Designing a helical minibinder for protein-S-isoprenylcysteine methyltransferase

A helical surface that mixes hydrocarbon side chains with charged and polar ones poses a chemical problem: a binder must cover the oily patches without depriving the polar groups of partners. Protein-S-isoprenylcysteine methyltransferase from Pseudomonadota presents such a surface, here to a 63-residue minibinder with two helices. Every structure below is modelled, and each effect on binding comes from a computed interface score rather than an experiment.

Target sequence: MRFLETRIPAPFVAIAIAAGMWLLPRAQALPDAIDVLRLATIDLSMNLSAVVALAAFAGFWKARTTINPLKPDRASVLVTHGIYRFTRNPMYLSLLLLLVAYASELGSWVAFAGPAVYVVYITRFQIVPEERILASKFGDEFAQYKRRVRRWI

Starting binder: MSEEERIKKIIKILLDNAIFLYKLFKKYYKLAKEKGYSYEDVFIDLLYEIHIYTKKRFLKYLQ

In silico complex, binder last:
């Protein structure tokens, strides 16, 4: 399945999975305690997604502005500080958190298959290929980073 | 709770978070433009604002 590697941008993958989740059953009546937890989970997941996305963008922007603009290469500098101390893939994590919020809104356990499919797909077709490129470009530096920081969290 | 109440609560959450995110982006853009960009300074301020907002939201749901 290598022909799918890095072909589809992650936001479109997330949208496609969300569209499929629209077809899943929605919980109609939940005990009050579980409904409070559902609402809190929706809100927390969205806010964490925003924080993670902003932190990742700020770190990526700083790294790009210190690189030669005449020969830009998104892998020219290995970013390992800020939010990247907690996850190697904060942009993909922010999209995952949005899908978790949607699954929580649906309120059924089967809805969490959506986020699970997203993790599997992005890991296989986006993260693994990117790790191969980073390993070839940064060698031991990337190997050291991989030992310190998990792929997701 | 009724389906109507469920939809109203979700719409309110979406609107509240959209307003919060708009204000957060606006502050980030202003800091970058006026004071020059400092990754650590902006990041710390944004984390503090997210912490305060999240705490208020959670306490509201307990009521």
């Amino acid at each position: 399945m290598r022909f799918l590697e890095t072909r589809i941008p992650a936001p479109f993958v997330a949208i496609a999975i969300a569209a499929g989740m629209w077809l899943l059953p929605r919980a109609q009546a939940l005990p009050d305690a579980i409904d409070v937890l559902r609402l809190a989970t929706i809100d927390l997941s969205m806010n964490l997604s925003a924080v993670v996305a902003l932190a990742a963008f700020a770190g990526f922007w700083k790294a790009r502005t210190t690189i030669n603009p005449l020969k830009p290469d998104r892998a020219s500098v290995l970013v390992t500080h800020g939010i990247y101390r907690f996850t190697r893939n904060p942009m993909y994590l922010s999209l995952l958190l949005l899908l978790v919020a949607y699954a929580s809104e649906l309120g059924s356990w089967v809805a969490f298959a959506g986020p699970a499919v997203y993790v599997v797909y992005i890991t296989r077709f986006q993260i693994v290929p990117e790790e191969r490129i980073l390993a070839s470009k940064f060698g031991d530096e990337f190997a050291q980073y991989k030992r310190r920081v998990r792929r997701w969290i | 709770m009724s389906e109507e109440e469920r939809i109203k609560k979700i719409i309110k959450i979406l609107l509240d978070n959209a307003i919060f995110l708009y204000k957060l982006f606006k502050k980030y853009y202003k800091l970058a433009k006026e004071k020059g960009y400092s990754y650590e300074d902006v990041f710390i301020d944004l984390l503090y604002e997210i912490h305060i907002y999240t705490k208020k939201r959670f306490l509201k749901y307990l009521q």

Each candidate carries one mutation in the binder and is compared with the best design so far, initially the starting sequence.

1. Changing tyrosine 53 to glutamine, in the second helix, is expected to reduce affinity. The tyrosine rests against target Asn47, whereas the mutant cannot be placed reliably on the target. A flexible amide may be a poor substitute for the broad face of a ring.

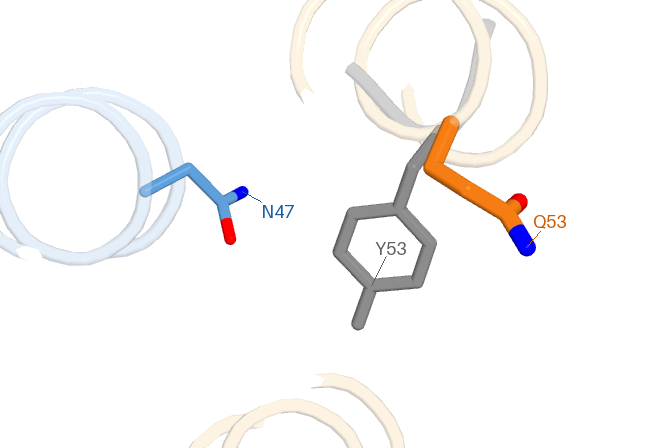
Tyrosine 53 to glutamine near target Asn47, with the old side chain gray, the new one orange and target residues blue. Throughout, dashed lines are the polar contacts of just the one model drawn; the discussion ignores those that don't recur across predictions.

2. With phenylalanine 43 to methionine, also in the second helix, the candidate is less likely to bind, by the model. Phe43 lies against target Ala55, and the mutant's position is uncertain. Methionine is also nonpolar, so the ring's shape or rigidity may matter.

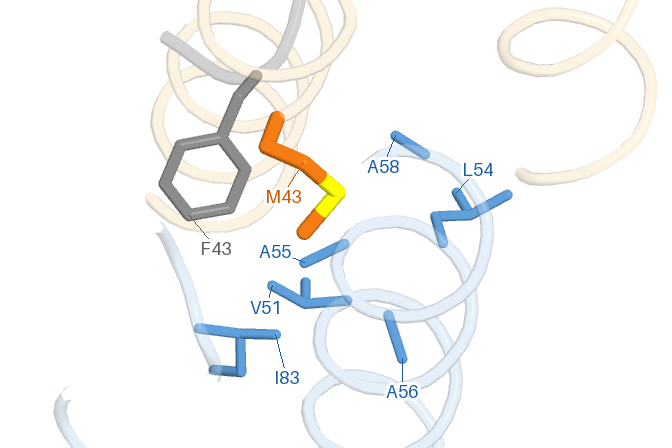
Phenylalanine 43 to methionine, with target Val51, Leu54, Ala55 and Ile83.

3. Mutating threonine 54 to asparagine gives a candidate that is inferior by the score. This second-helix threonine touches target Leu44, and no dependable complex emerges without it. Asparagine lacks the methyl group that probably suits a leucine neighbor.

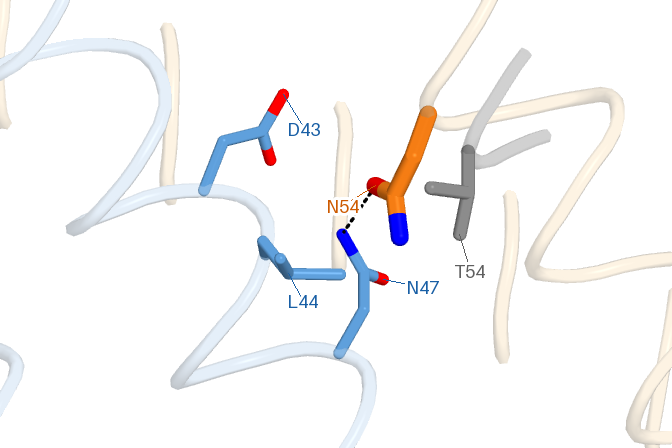
Threonine 54 to asparagine beside target Asp43, Leu44 and Asn47.

4. Leucine 46 to asparagine, in the second helix, lowers the expected affinity. The leucine only grazes target Leu54, yet the mutant has no well-defined placement. So slight a contact hardly explains the result, and the leucine may also support the binder's own fold.

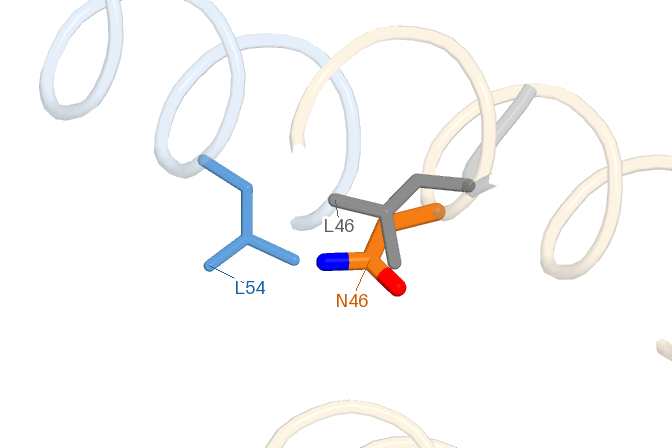
Leucine 46 to asparagine near target Leu54.

5. In the first helix, asparagine 17 to serine makes binding less likely in the model. Asn17 forms a hydrogen bond with target Asp43, while the serine variant docks uncertainly. Serine can also donate a hydrogen bond but may be too short to reach.

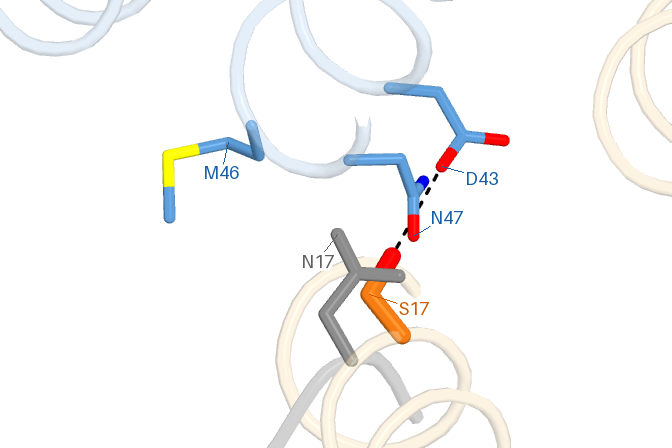
Asparagine 17 to serine, facing target Asp43, Met46 and Asn47.

6. For arginine 57 to isoleucine, in the second helix, the prediction is reduced affinity. Arg57 lies along target Asp43 and forms a salt bridge with it. Isoleucine cannot balance that negative charge, which may be why the model finds no convincing arrangement.

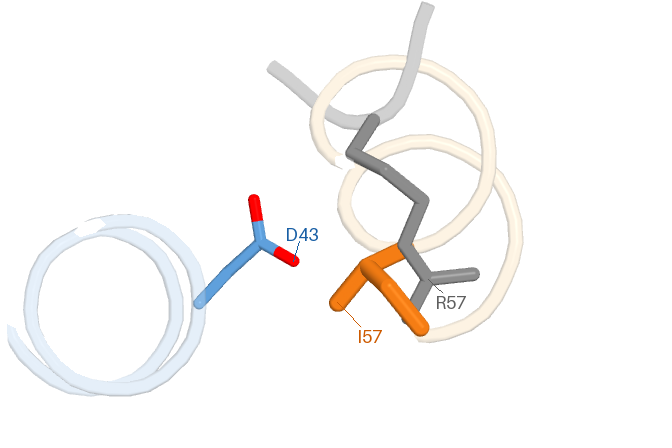
Arginine 57 to isoleucine opposite target Asp43.

7. Tyrosine 37 to serine, in the loop between the helices, is expected to enhance affinity greatly. Neither residue makes a lasting contact with the target. Elsewhere, binder Phe58 gains contact with target Ala40, while binder Ile13 and Tyr39 lose touch with target Leu39 and Lys62, respectively. These changes do not clearly explain the gain, though a smaller loop residue might let the helices settle differently. The candidate becomes the best design so far, and Ser37 is carried forward.

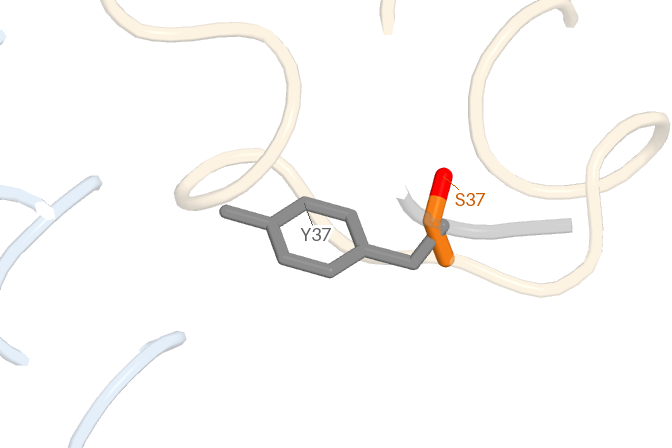
Tyrosine 37 to serine, with no target residue close enough to be drawn.

8. The candidate with tyrosine 39 to glycine, early in the second helix, is inferior by the score. The tyrosine contacts target Ala58, whereas glycine merely brushes target Gly82. Removing the side chain probably leaves this end of the interface underfilled, and glycine tends to loosen helices.

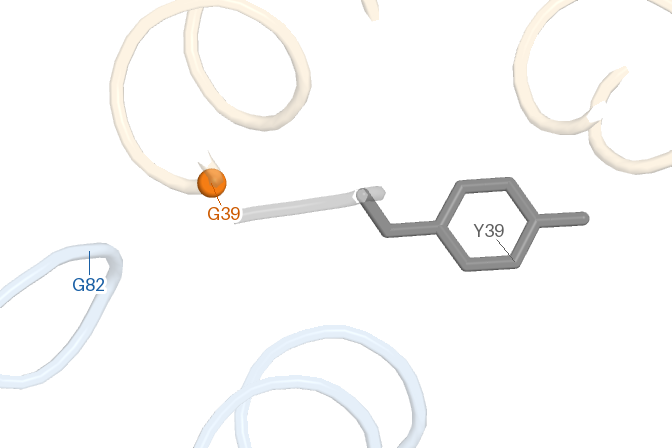
Tyrosine 39 to glycine near target Gly82.

9. Threonine 54 to asparagine, now alongside Ser37, is expected to reduce affinity sharply. Here the threonine only skims target Ala40 and Leu44, and the mutant again lacks a reliable placement. Such light contacts do not account for the size of the loss.

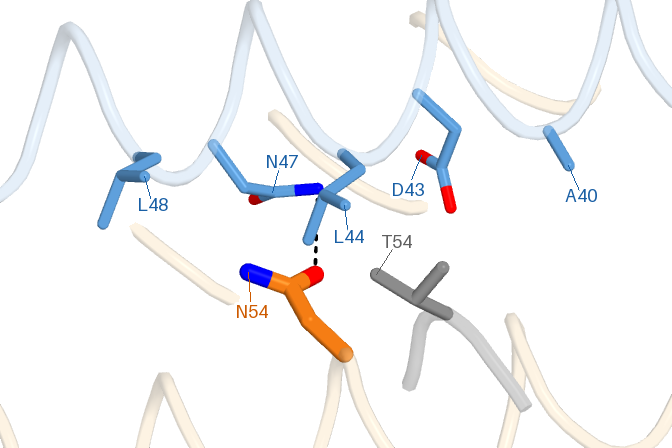
Threonine 54 to asparagine, with target Ala40, Leu44 and Asn47.

10. Shortening leucine 21 to valine, in the first helix, leaves the candidate much less likely to bind, by the model. Leu21 fits against target Asn47 and Ala50, but the valine variant finds no clear seat. Valine has less reach and is less suited to helices, and either could contribute.

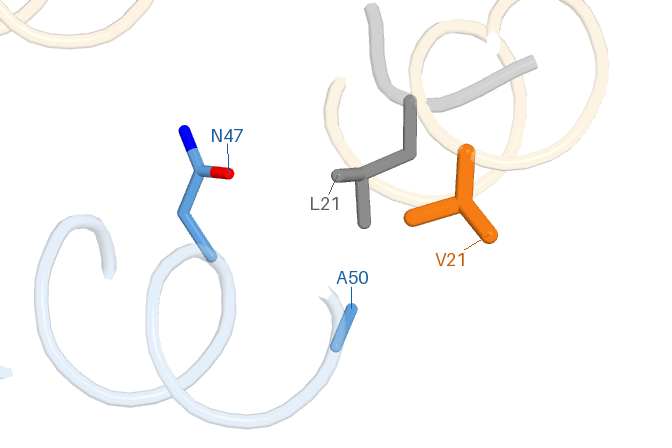
Leucine 21 to valine opposite target Asn47 and Ala50.

11. Asparagine 17 to arginine is far inferior by the score. The asparagine hydrogen-bonds to target Asp43 and now also touches target Asn47, whereas the mutant's docking is doubtful. Although arginine could in principle pair with the aspartate, this result and that for serine suggest a need for a medium-sized polar side chain.

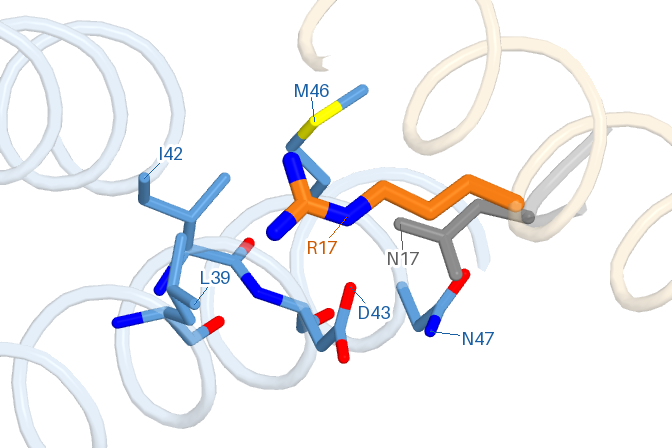
Asparagine 17 to arginine near target Asp43, Met46 and Asn47.

12. Replacing phenylalanine 43 with glutamate brings a large drop in predicted affinity. In the best design so far, the ring nestles among target Val51, Ala55, Ile83 and Phe86. Glutamate instead touches target Gly82 and forms a salt bridge with target Arg85, and the binder shifts. Binder Ile13, Tyr39 and Tyr53 gain contacts, but binder Glu3 loses its salt bridge to target Arg26, and binder Arg6 loses hydrogen bonds to the backbone of target Ala27 and Glu105. The new ion pair apparently cannot repay the loss of nonpolar packing and these distant links.

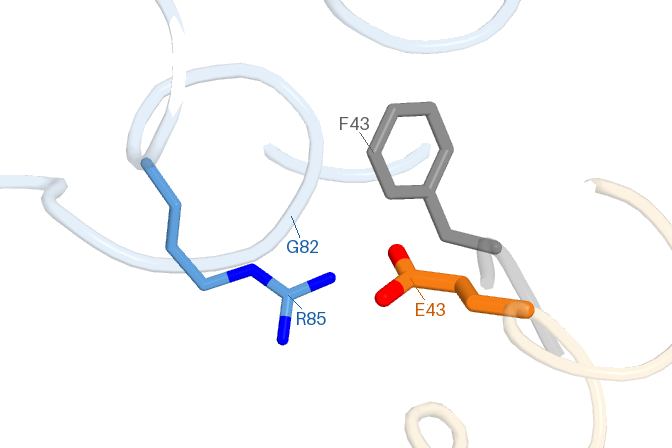
Phenylalanine 43 to glutamate, with target Gly82 and Arg85.

13. With glutamate 40 to methionine, in the second helix, the model makes binding far less likely. The glutamate has no persistent target partner at this stage, yet the mutant cannot be positioned with confidence. The contacts leave this unexplained, though a negative charge may be useful near target Lys62 and Arg85.

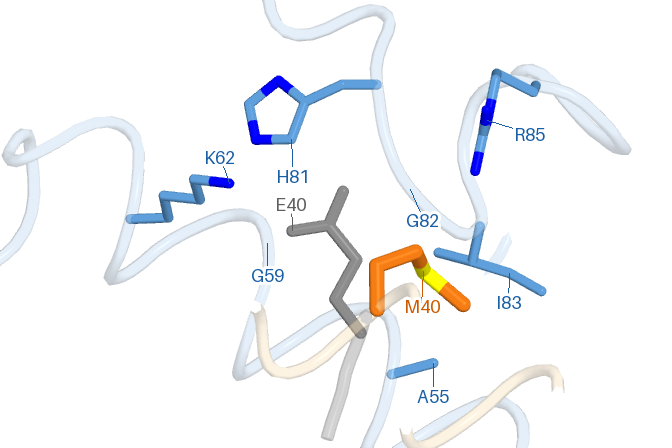
Glutamate 40 to methionine near target Lys62, Gly82 and Arg85.

14. Next door, aspartate 41 to glutamine is expected to reduce affinity substantially. Neither side chain consistently meets the target, and binder Asn17 even gains a hydrogen bond to target Asn47. The contacts offer no reason for the decline, which might reflect the lost charge.

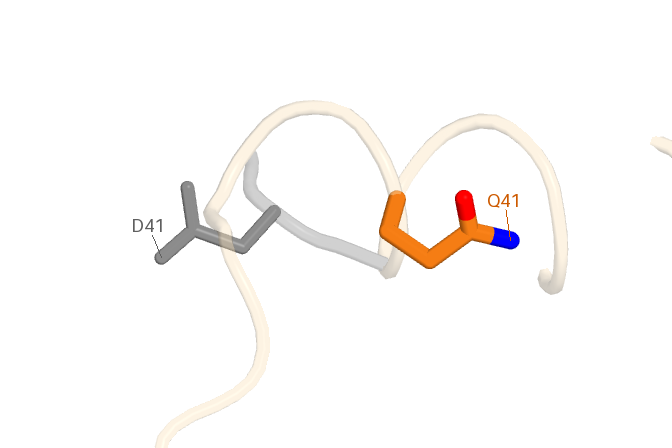
Aspartate 41 to glutamine, with no target residue within drawing range.

15. Phenylalanine 43 to tyrosine yields a candidate that is markedly inferior by the score. The ring keeps target Ile83 and Phe86 but loses target Val51 and Ala55, although binder Ile13 and Thr54 gain contact with target Leu39 and Leu44, respectively. Taken with methionine and glutamate, this suggests that the patch prefers an aromatic ring without a polar tip.

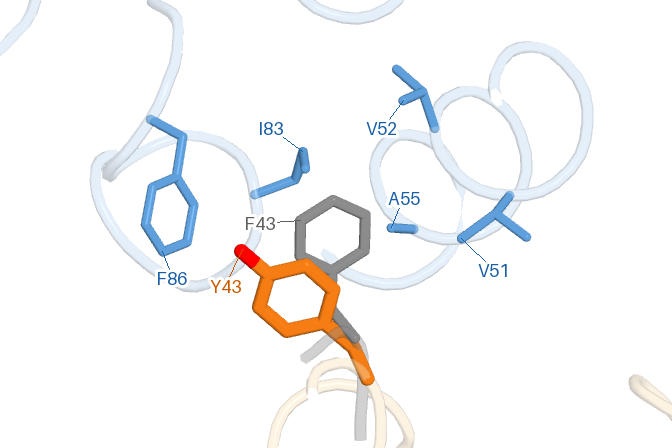
Phenylalanine 43 to tyrosine among target Val51, Ala55, Ile83 and Phe86.

16. Tyrosine 39 to glutamate is expected to enhance affinity. Where tyrosine touches target Ala58, glutamate forms a salt bridge with target Lys62. It also lies against target His81 and Gly82, hydrogen-bonding to the histidine and to the glycine backbone. A carboxylate seems to suit this polar edge, supplying interactions that glycine could not. Glu39 is retained with Ser37 in the best design so far.

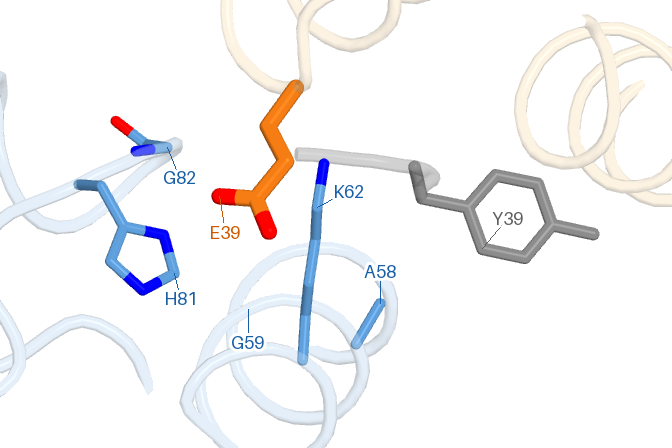
Tyrosine 39 to glutamate, with target Ala58, Lys62, His81 and Gly82.

17. Threonine 54 to asparagine, in the presence of Ser37 and Glu39, is much less likely to bind, by the model. Threonine lightly touches target Ala40 and Leu44, while asparagine presses against Leu44 and hydrogen-bonds to target Asn47. Binder Phe43 and Tyr53 gain contacts, but binder Leu21 loses target Asn47 and Ala50, and binder Phe25 also loses Ala50. Asparagine fares worse in all three backgrounds, perhaps because it disturbs how the helices sit together on the target.

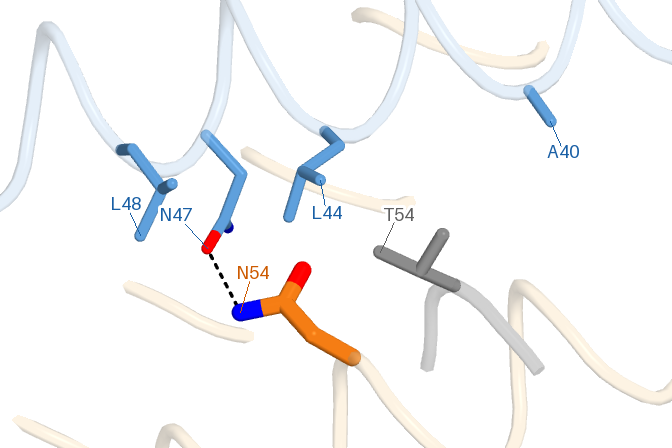
Threonine 54 to asparagine beside target Leu44, Asn47 and Leu48.

The best design overall is candidate 16, which combines tyrosine 37 to serine with tyrosine 39 to glutamate. It is far superior to the start by the score, and its interface is predicted with confidence.

Final binder: MSEEERIKKIIKILLDNAIFLYKLFKKYYKLAKEKGSSEEDVFIDLLYEIHIYTKKRFLKYLQ

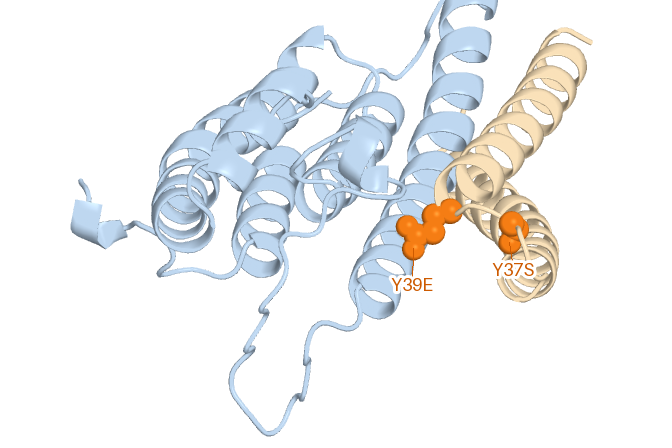
The final complex, with the target pale blue, the binder pale orange and the mutated Ser37 and Glu39 side chains as orange spheres.

For this target, the predictions favor nonpolar packing flanked by matched polar groups. Binder position 43 calls for phenylalanine against target Val51, Ala55, Ile83 and Phe86. Leucine suits binder position 21, over target Asn47 and Ala50, and position 46, which meets target Val51 in the final model. Target Asp43 is best served by binder Asn17 and Arg57, with a further hydrogen bond from binder Tyr61, which was not varied.

Near the binder's loop, the predictions favor serine at 37 and acidic residues at 39 to 41. In the final model, binder Glu39 pairs with target Lys62 and binder Glu40 with target Arg85, while the preference for Asp41 remains unexplained. They also favor keeping binder Tyr53 and Thr54. The changes to avoid, by the model, are a polar or flexible replacement at 43, a shorter or much longer side chain at 17, valine at 21, glycine at 39, asparagine at 46 or 54, and loss of charge at 40, 41 or 57.